The target is bacterial SsrA-binding protein.

Target sequence: MMERKVKVIAKNRKAFHDFIIVQTLECGIVLQGTEVKSLRNGKCSLQDAYAGFPDARNNELFIINLHIAPYEHGTIYNHEPKRNRKLLISQREAVKLRTAVSEKGLTLIPLSIYFSGRYVKVEIALVKAKKKYDKREDAKKKDAEKEIRKKFRL

Starting minibinder: PPPPFTVAGGRAELLRYLAAVRRIIAALEALGGGDPARTEELKDQLLWMMFALYRIASKLKQQPQDDPAVRRTLRLAERLIEAVDEVLFG

Predicted starting complex, target first:
């Protein structure tokens, strides 16, 4: 039995700071050949990317504002860096996610994009904003050190 | 295709993460805020674990919640997530 080889391309580290993660889902993603080649060079940004359902007539899920840099050796067939890209999920999962976004006020964001074997996968998350996130880091640094010591004397 | 998720497999994976989290936190305490490069390396390891912890928690939420093993395992995942979140972002 061979384990699936995983190579991470990009992570959305800020997501864990800004949001409460309600649920995650691994998706496939529809890519052009130049995009796959560019991703092998790590030329991808998840910053400002999100997922949604732009067409009310169906349950097709897209990742929006995902930046994949042009492939350096691409010809006239290179890709548009921020084009919308279809995510591959089951119909059952698509209906569930649409309901969460439209009726429960949740948002879909990408957490990571990676190679899984020869395929590219995206981990997306249903999220909601953290209610009490505080941008004054200096005031909290001393308290965080105390909390760490307290929690891990277990 | 990868093997199906099982509650027992998820628990075994969480217990391995618990051991790793404890080792990393002990290392961070030993540094006491010194050696910024090593501190960042250790925090990066925790950040990588955070992705896996949420994936396991999400899979557990898809299991029958009336099973006590499911509930206990999910609580373990949530406690680990809280601990790592506090170290990274608290």
């Amino acid at each position: 039995m061979m384990e699936r080889k995983v190579k991470v391309i990009a992570k959305n580290r800020k997501a864990f700071h800004d949001f409460i993660i309600v649920q995650t889902l691994e998706c496939g993603i529809v890519l052009q050949g130049t995009e796959v080649k560019s991703l092998r060079n790590g030329k991808c940004s998840l910053q400002d990317a999100y997922a949604g359902f732009p067409d009310a007539r169906n349950n097709e899920l897209f990742i929006i504002n995902l930046h994949i840099a042009p492939y350096e050796h691409g010809t006239i067939y290179n890709h548009e860096p921020k084009r919308n890209r279809k995510l591959l999920i089951s119909q059952r999962e698509a209906v569930k996610l649409r309901t969460a976004v439209s009726e429960k006020g949740l948002t879909l964001i990408p957490l990571s994009i990676y190679f899984s074997g020869r395929y590219v996968k995206v981990e997306i998350a249903l999220v909601k904003a953290k209610k009490k996130y505080d941008k004054r880091e200096d005031a909290k640094k001393k308290d965080a050190e105390k909390e760490i010591r307290k929690k891990f004397r277990l | 295709p990868p093997p199906p998720f099982t509650v027992a497999g998820g628990r075994a994976e969480l217990l391995r993460y618990l051991a790793a989290v404890r080792r990393i936190i002990a290392a961070l305490e030993a540094l006491g805020g010194g050696d910024p490069a090593r501190t960042e390396e250790l925090k990066d390891q925790l950040l990588w674990m955070m992705f896996a912890l949420y994936r396991i928690a999400s899979k557990l939420k898809q299991q029958p919640q009336d099973d006590p093993a499911v509930r206990r395992t999910l609580r373990l995942a949530e406690r680990l997530i809280e601990a790592v979140d506090e170290v990274l972002f608290g």

Every structure and binding effect described here is a computational prediction, not a measurement.

Does the double swap K61G/F89H in the binder help or harm binding?

Prediction: It harms binding badly. In the starting design, the first reference, binder K61 on helix 2 hydrogen-bonds to the backbone of target V22, and F89 on helix 3 rests against target F16 and H17. Glycine has no side chain, and histidine is more polar than phenylalanine. The variant cannot be placed reliably on the target, and neither swap can be blamed alone.

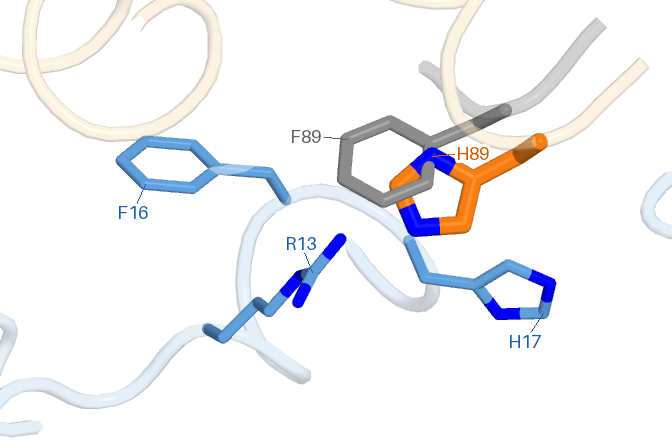
F89H near target R13, F16 and H17, with the variant laid onto the reference pose, the old side chain gray, the new one orange and target residues blue. These views use one predicted model apiece and draw its polar contacts as dashes; some don't hold up in repeat predictions, and the text doesn't count them.

Does binding survive L47F intact?

Prediction: No, it weakens sharply. Binder L47 on helix 2 lies against target R13 and F16, and with phenylalanine no dependable pose emerges. The larger, stiffer ring may not fit these surroundings.

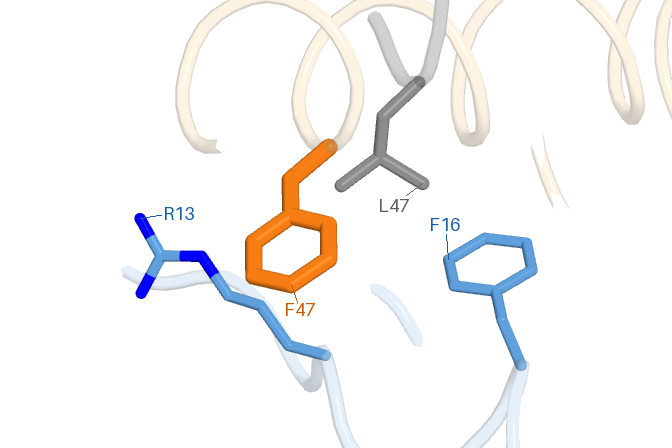
L47F with target R13 and F16.

If the F51I variant were made, would it lose grip on the target?

Prediction: No, its grip stays about the same. Binder F51 on helix 2 touches target K11, F16 and L111, while isoleucine keeps only the first two. The pose shifts, bringing binder L47 against target K11, binder W48 against target V6, and binder E29 near the like-charged target E145. Gains and losses may cancel, and F51 stays.

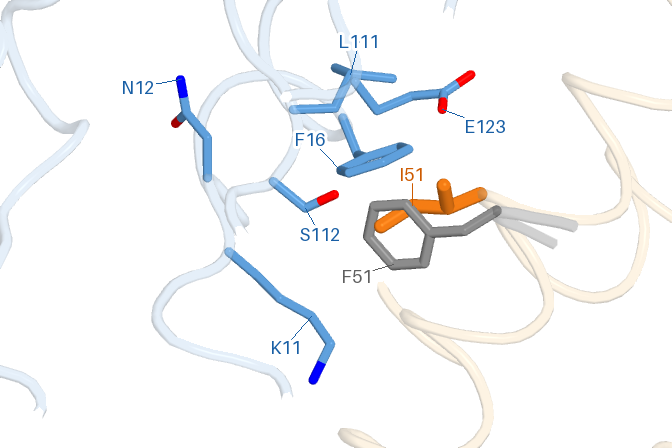
F51I with target K11, F16, L111 and E123.

What does Y54N mean for binding?

Prediction: Improvement. Binder Y54 on helix 2 contacts target F16 and I21, whereas asparagine touches only I21 and the pose moves. The smaller side chain may let the helix settle more comfortably. This variant becomes the reference.

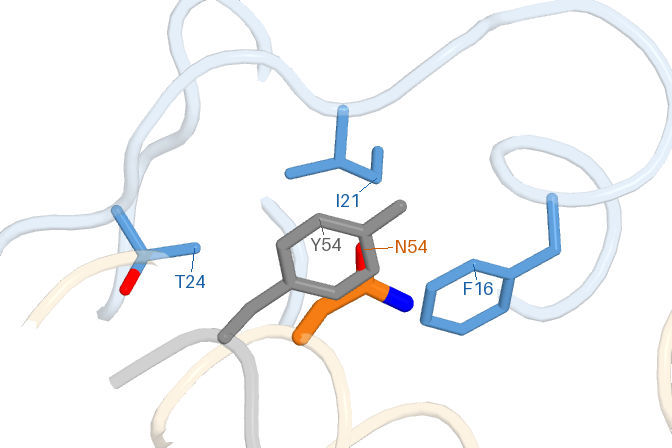
Y54N with target F16, I21 and T24.

With N54 in place, does L47F push affinity up or down?

Prediction: Down, by a lot. Replacing the leucine that meets target R13 and F16 again leaves no trustworthy pose. Shrinking binder position 54 is apparently not enough to accommodate the ring.

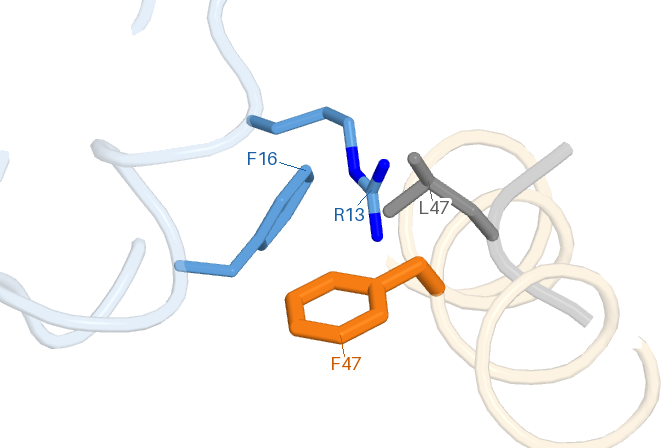
L47F beside target R13 and F16.

Does V21L/L47F weaken or strengthen binding?

Prediction: It strengthens binding. Binder F47 touches target R13 but gives up leucine's contact with target F16. Binder position 21, on helix 1, has no lasting target contact as either valine or leucine. Yet V21L is all that separates this variant from the previous one, so it may adjust the binder's internal packing to suit the ring. Its effect without F47 is untested, and both swaps enter the reference.

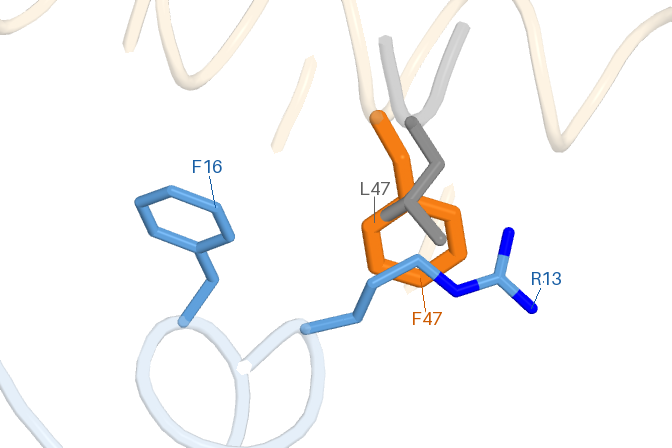
The L47F swap of V21L/L47F, with target R13 and F16.

Does the reverse swap N54Y help or harm binding?

Prediction: It harms binding greatly. Binder N54 sits against target I21, and restoring tyrosine leaves the binder without a convincing placement. Both directions of this swap suggest that tyrosine is too bulky here.

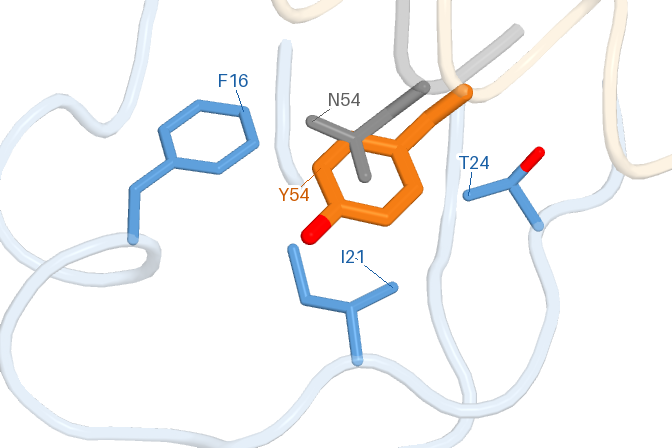
N54Y with target F16, I21 and T24.

Does binding come through F89G intact?

Prediction: No, it weakens severely. Glycine removes the binder ring that covers target F16 and H17, and no reliable pose remains. Made alone, this swap suggests that the aromatic contact anchors the end of helix 3.

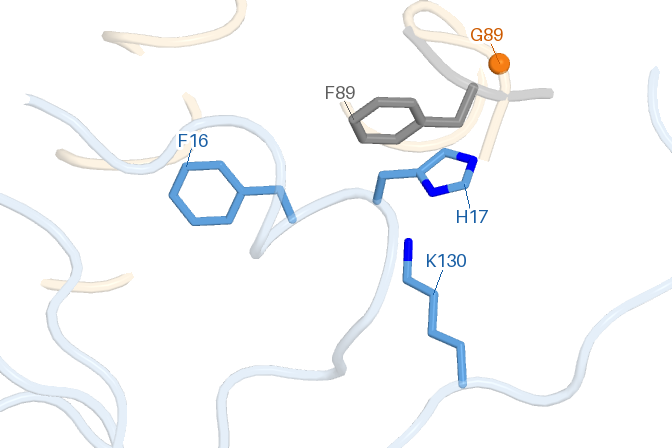
F89G laid onto the reference pose, with target F16, H17 and K130.

Would the S58T variant lose grip on the target?

Prediction: Yes, its grip would loosen considerably. Binder S58 on helix 2 nestles against target Q23 and T24 and hydrogen-bonds to the T24 backbone. Threonine keeps that bond and the Q23 contact but loses the packing against T24. The salt bridge from binder E29 to target R149 also goes. The extra methyl group may crowd a close approach to the target's strand.

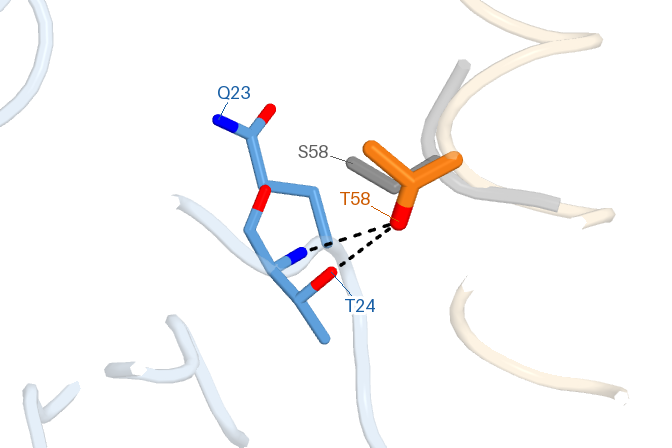
S58T with target Q23 and T24.

What verdict describes the effect of Q62E on binding?

Prediction: Decline. The computed drop is large, although binder position 62 on helix 2 only grazes target Q23 before and after. Packing is lost elsewhere, between binder S58 and target Q23 and between binder A83 and target I148. The new negative charge may act indirectly, as its own contact does not explain the result.

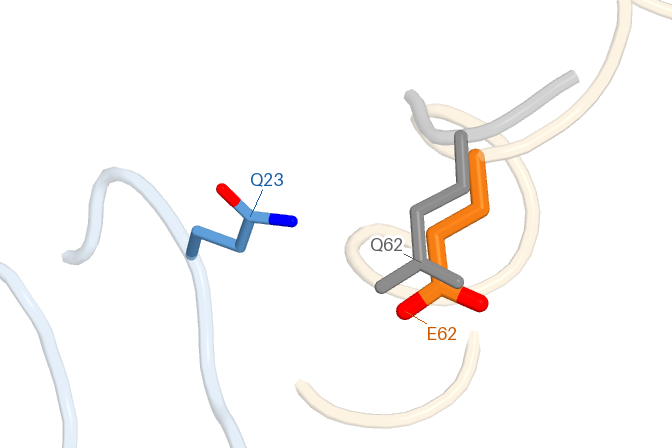
Q62E with target Q23.

Does F47W/A83I move affinity up or down?

Prediction: Neither direction, it seems. Where binder F47 touches only target R13, tryptophan spreads over target K11, N12, R13 and F16 and hydrogen-bonds to the backbone of N12 and R13. On helix 3, binder position 83 trades target I148 for F152.

Binder D44 also gains a salt bridge to target K11, binder R55 gains a hydrogen bond to target Y114, and binder F51 exchanges target K11 for E123. The extra contacts bring no net predicted benefit, though the swaps could be offsetting each other. Neither is kept.

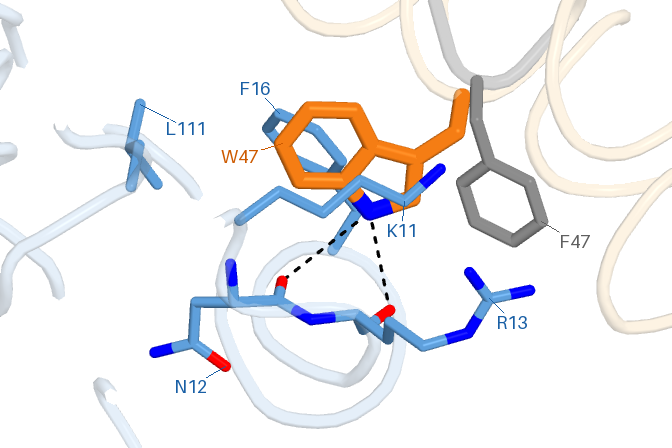
F47W with target K11, N12, R13, F16 and L111.

Does W48D weaken or strengthen binding to the target?

Prediction: It strengthens binding greatly. Binder W48 on helix 2 leans on target V8 and K11, whereas aspartate forms a salt bridge with K11. Pairing with the lysine's charge probably suits this spot better than covering it with a large ring. A close approach of like charges, binder R79 and target K151, also disappears. This variant becomes the reference.

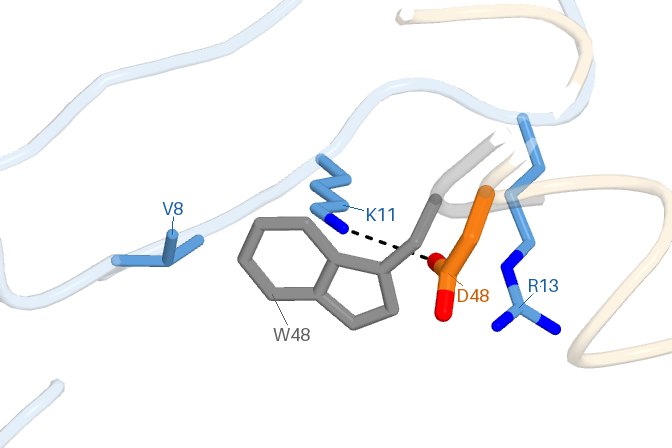
W48D with target V8, K11 and R13.

Is F47Q a help or a harm to binding?

Prediction: A serious harm. Glutamine still touches target R13, and binder D48 even gains a salt bridge to that arginine, so the contacts do not account for the loss. A flexible polar side chain may fill the space less well than the ring.

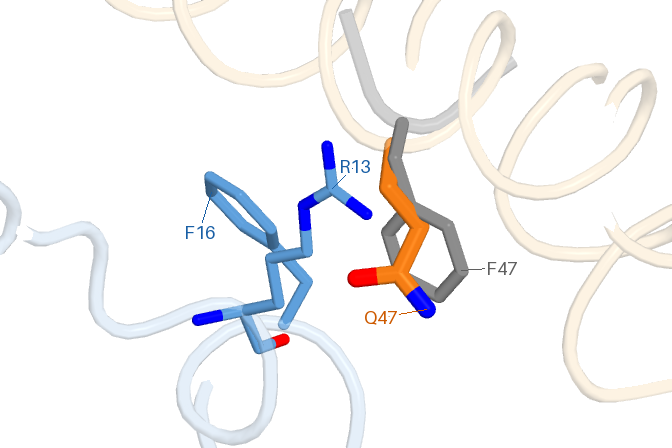
F47Q with target R13 and F16.

Does binding survive L80H intact?

Prediction: No, it weakens markedly. Binder L80 on helix 3 presses against target F152. Histidine does too, but the pose changes and binder Q62 settles against target Q23. The polar ring is probably a poorer partner for F152 than nonpolar leucine.

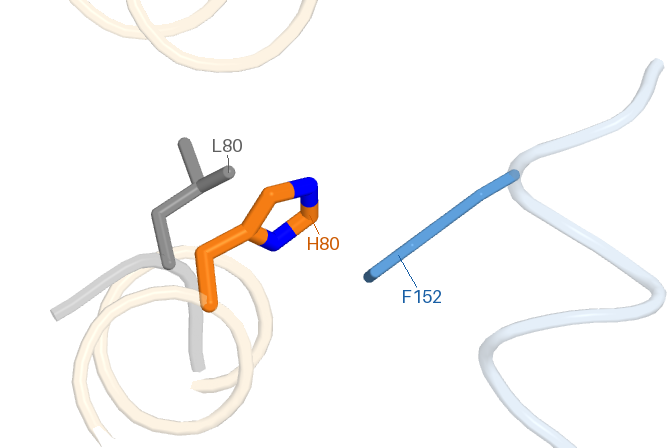
L80H with target F152, the old binder laid onto the new pose.

If E29K/E86D were made, would the binder lose grip?

Prediction: No, its grip stays much the same. Binder E29 on helix 1 forms a salt bridge with target R149, while lysine merely brushes target D143. On helix 3, E86D removes a faint contact with target A144. Binder R22 may compensate by pairing with target E145 and touching I148, although it also nears the positive R149. The reference is unchanged.

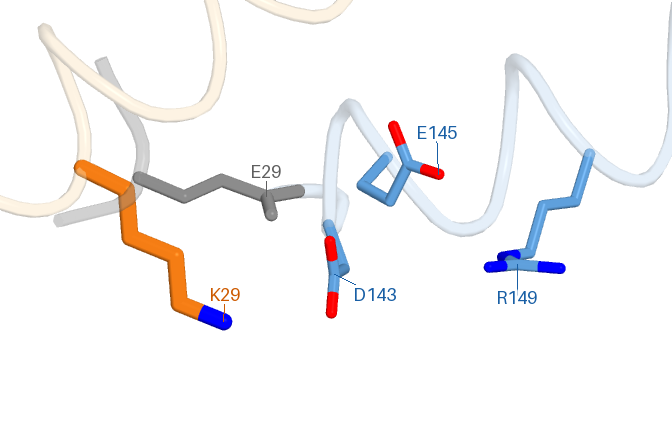
E29K with target D143, E145 and R149.

What is the binding consequence of R79H/E86D?

Prediction: Negligible. Binder R79 on helix 3 skims target K151 and F152, while histidine sits more fully against F152. Binder position 86 moves its glancing contact from target A144 to E145. These positions appear tolerant, and neither swap is carried forward.

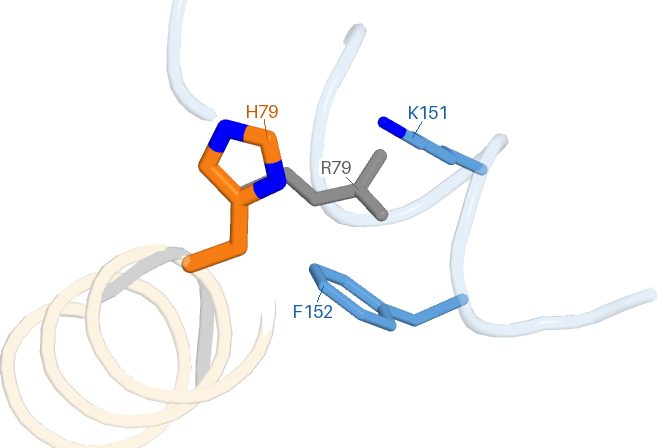
R79H with target K151 and F152.

Does I25V push affinity up or down?

Prediction: Neither, it seems. Binder position 25 on helix 1 makes no sustained target contact with either side chain. Valine keeps isoleucine's branched, nonpolar character and probably disturbs little. The reference retains I25.

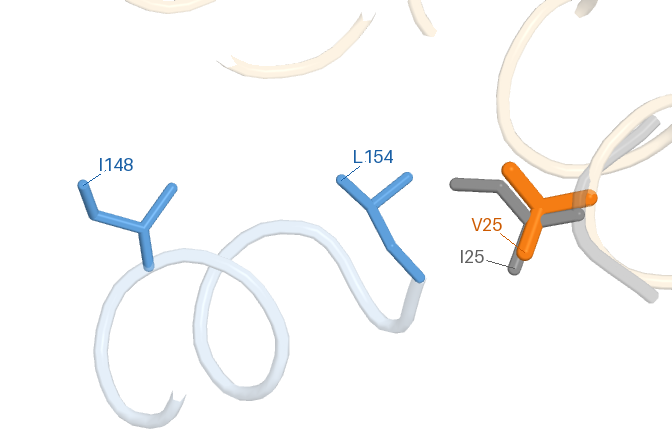
I25V with target I148 and L154.

The best design overall carries V21L/L47F/W48D/Y54N and is predicted to bind far better than the start.

Its sequence: PPPPFTVAGGRAELLRYLAALRRIIAALEALGGGDPARTEELKDQLFDMMFALNRIASKLKQQPQDDPAVRRTLRLAERLIEAVDEVLFG

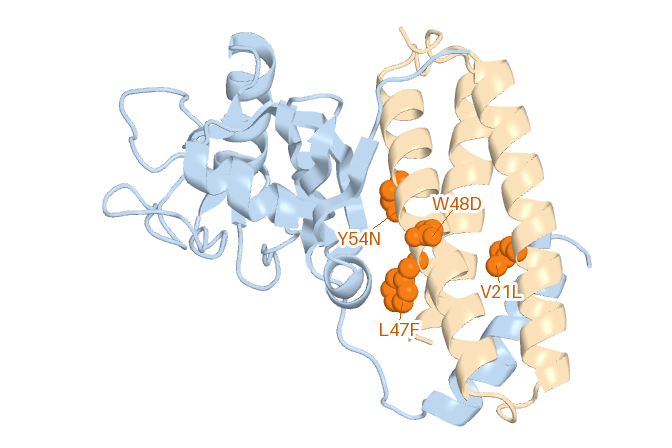
The final complex, with the target pale blue, the binder pale orange and side chains that differ from the start as orange spheres.

For this target, the predictions favor a binder whose helix 2 combines charge pairing with nonpolar packing. Acidic D44 and D48 meet target R13 and K11 respectively, and basic R55 meets target E123. Binder M50 and F51 cover target F16, while F47 lies against target R13, a ring favored only alongside binder L21. Farther along, compact polar side chains are preferred, with N54 against target I21 and S58 hydrogen-bonding to target Q23 and the T24 backbone. Binder K61 adds a bond to the backbone of target V22.

On the other helices, the predictions favor aromatic F89 against target F16 and H17, and nonpolar L18, L80 and A83 around target F152. Binder D85 and E29 form salt bridges with target K130 and R149, though the latter pairing seems replaceable.

In the binder, the predictions argue against tyrosine at 54, threonine at 58, glutamate at 62, glutamine at 47, histidine at 80 and removal of the ring at 89. At 48, they much prefer aspartate to tryptophan.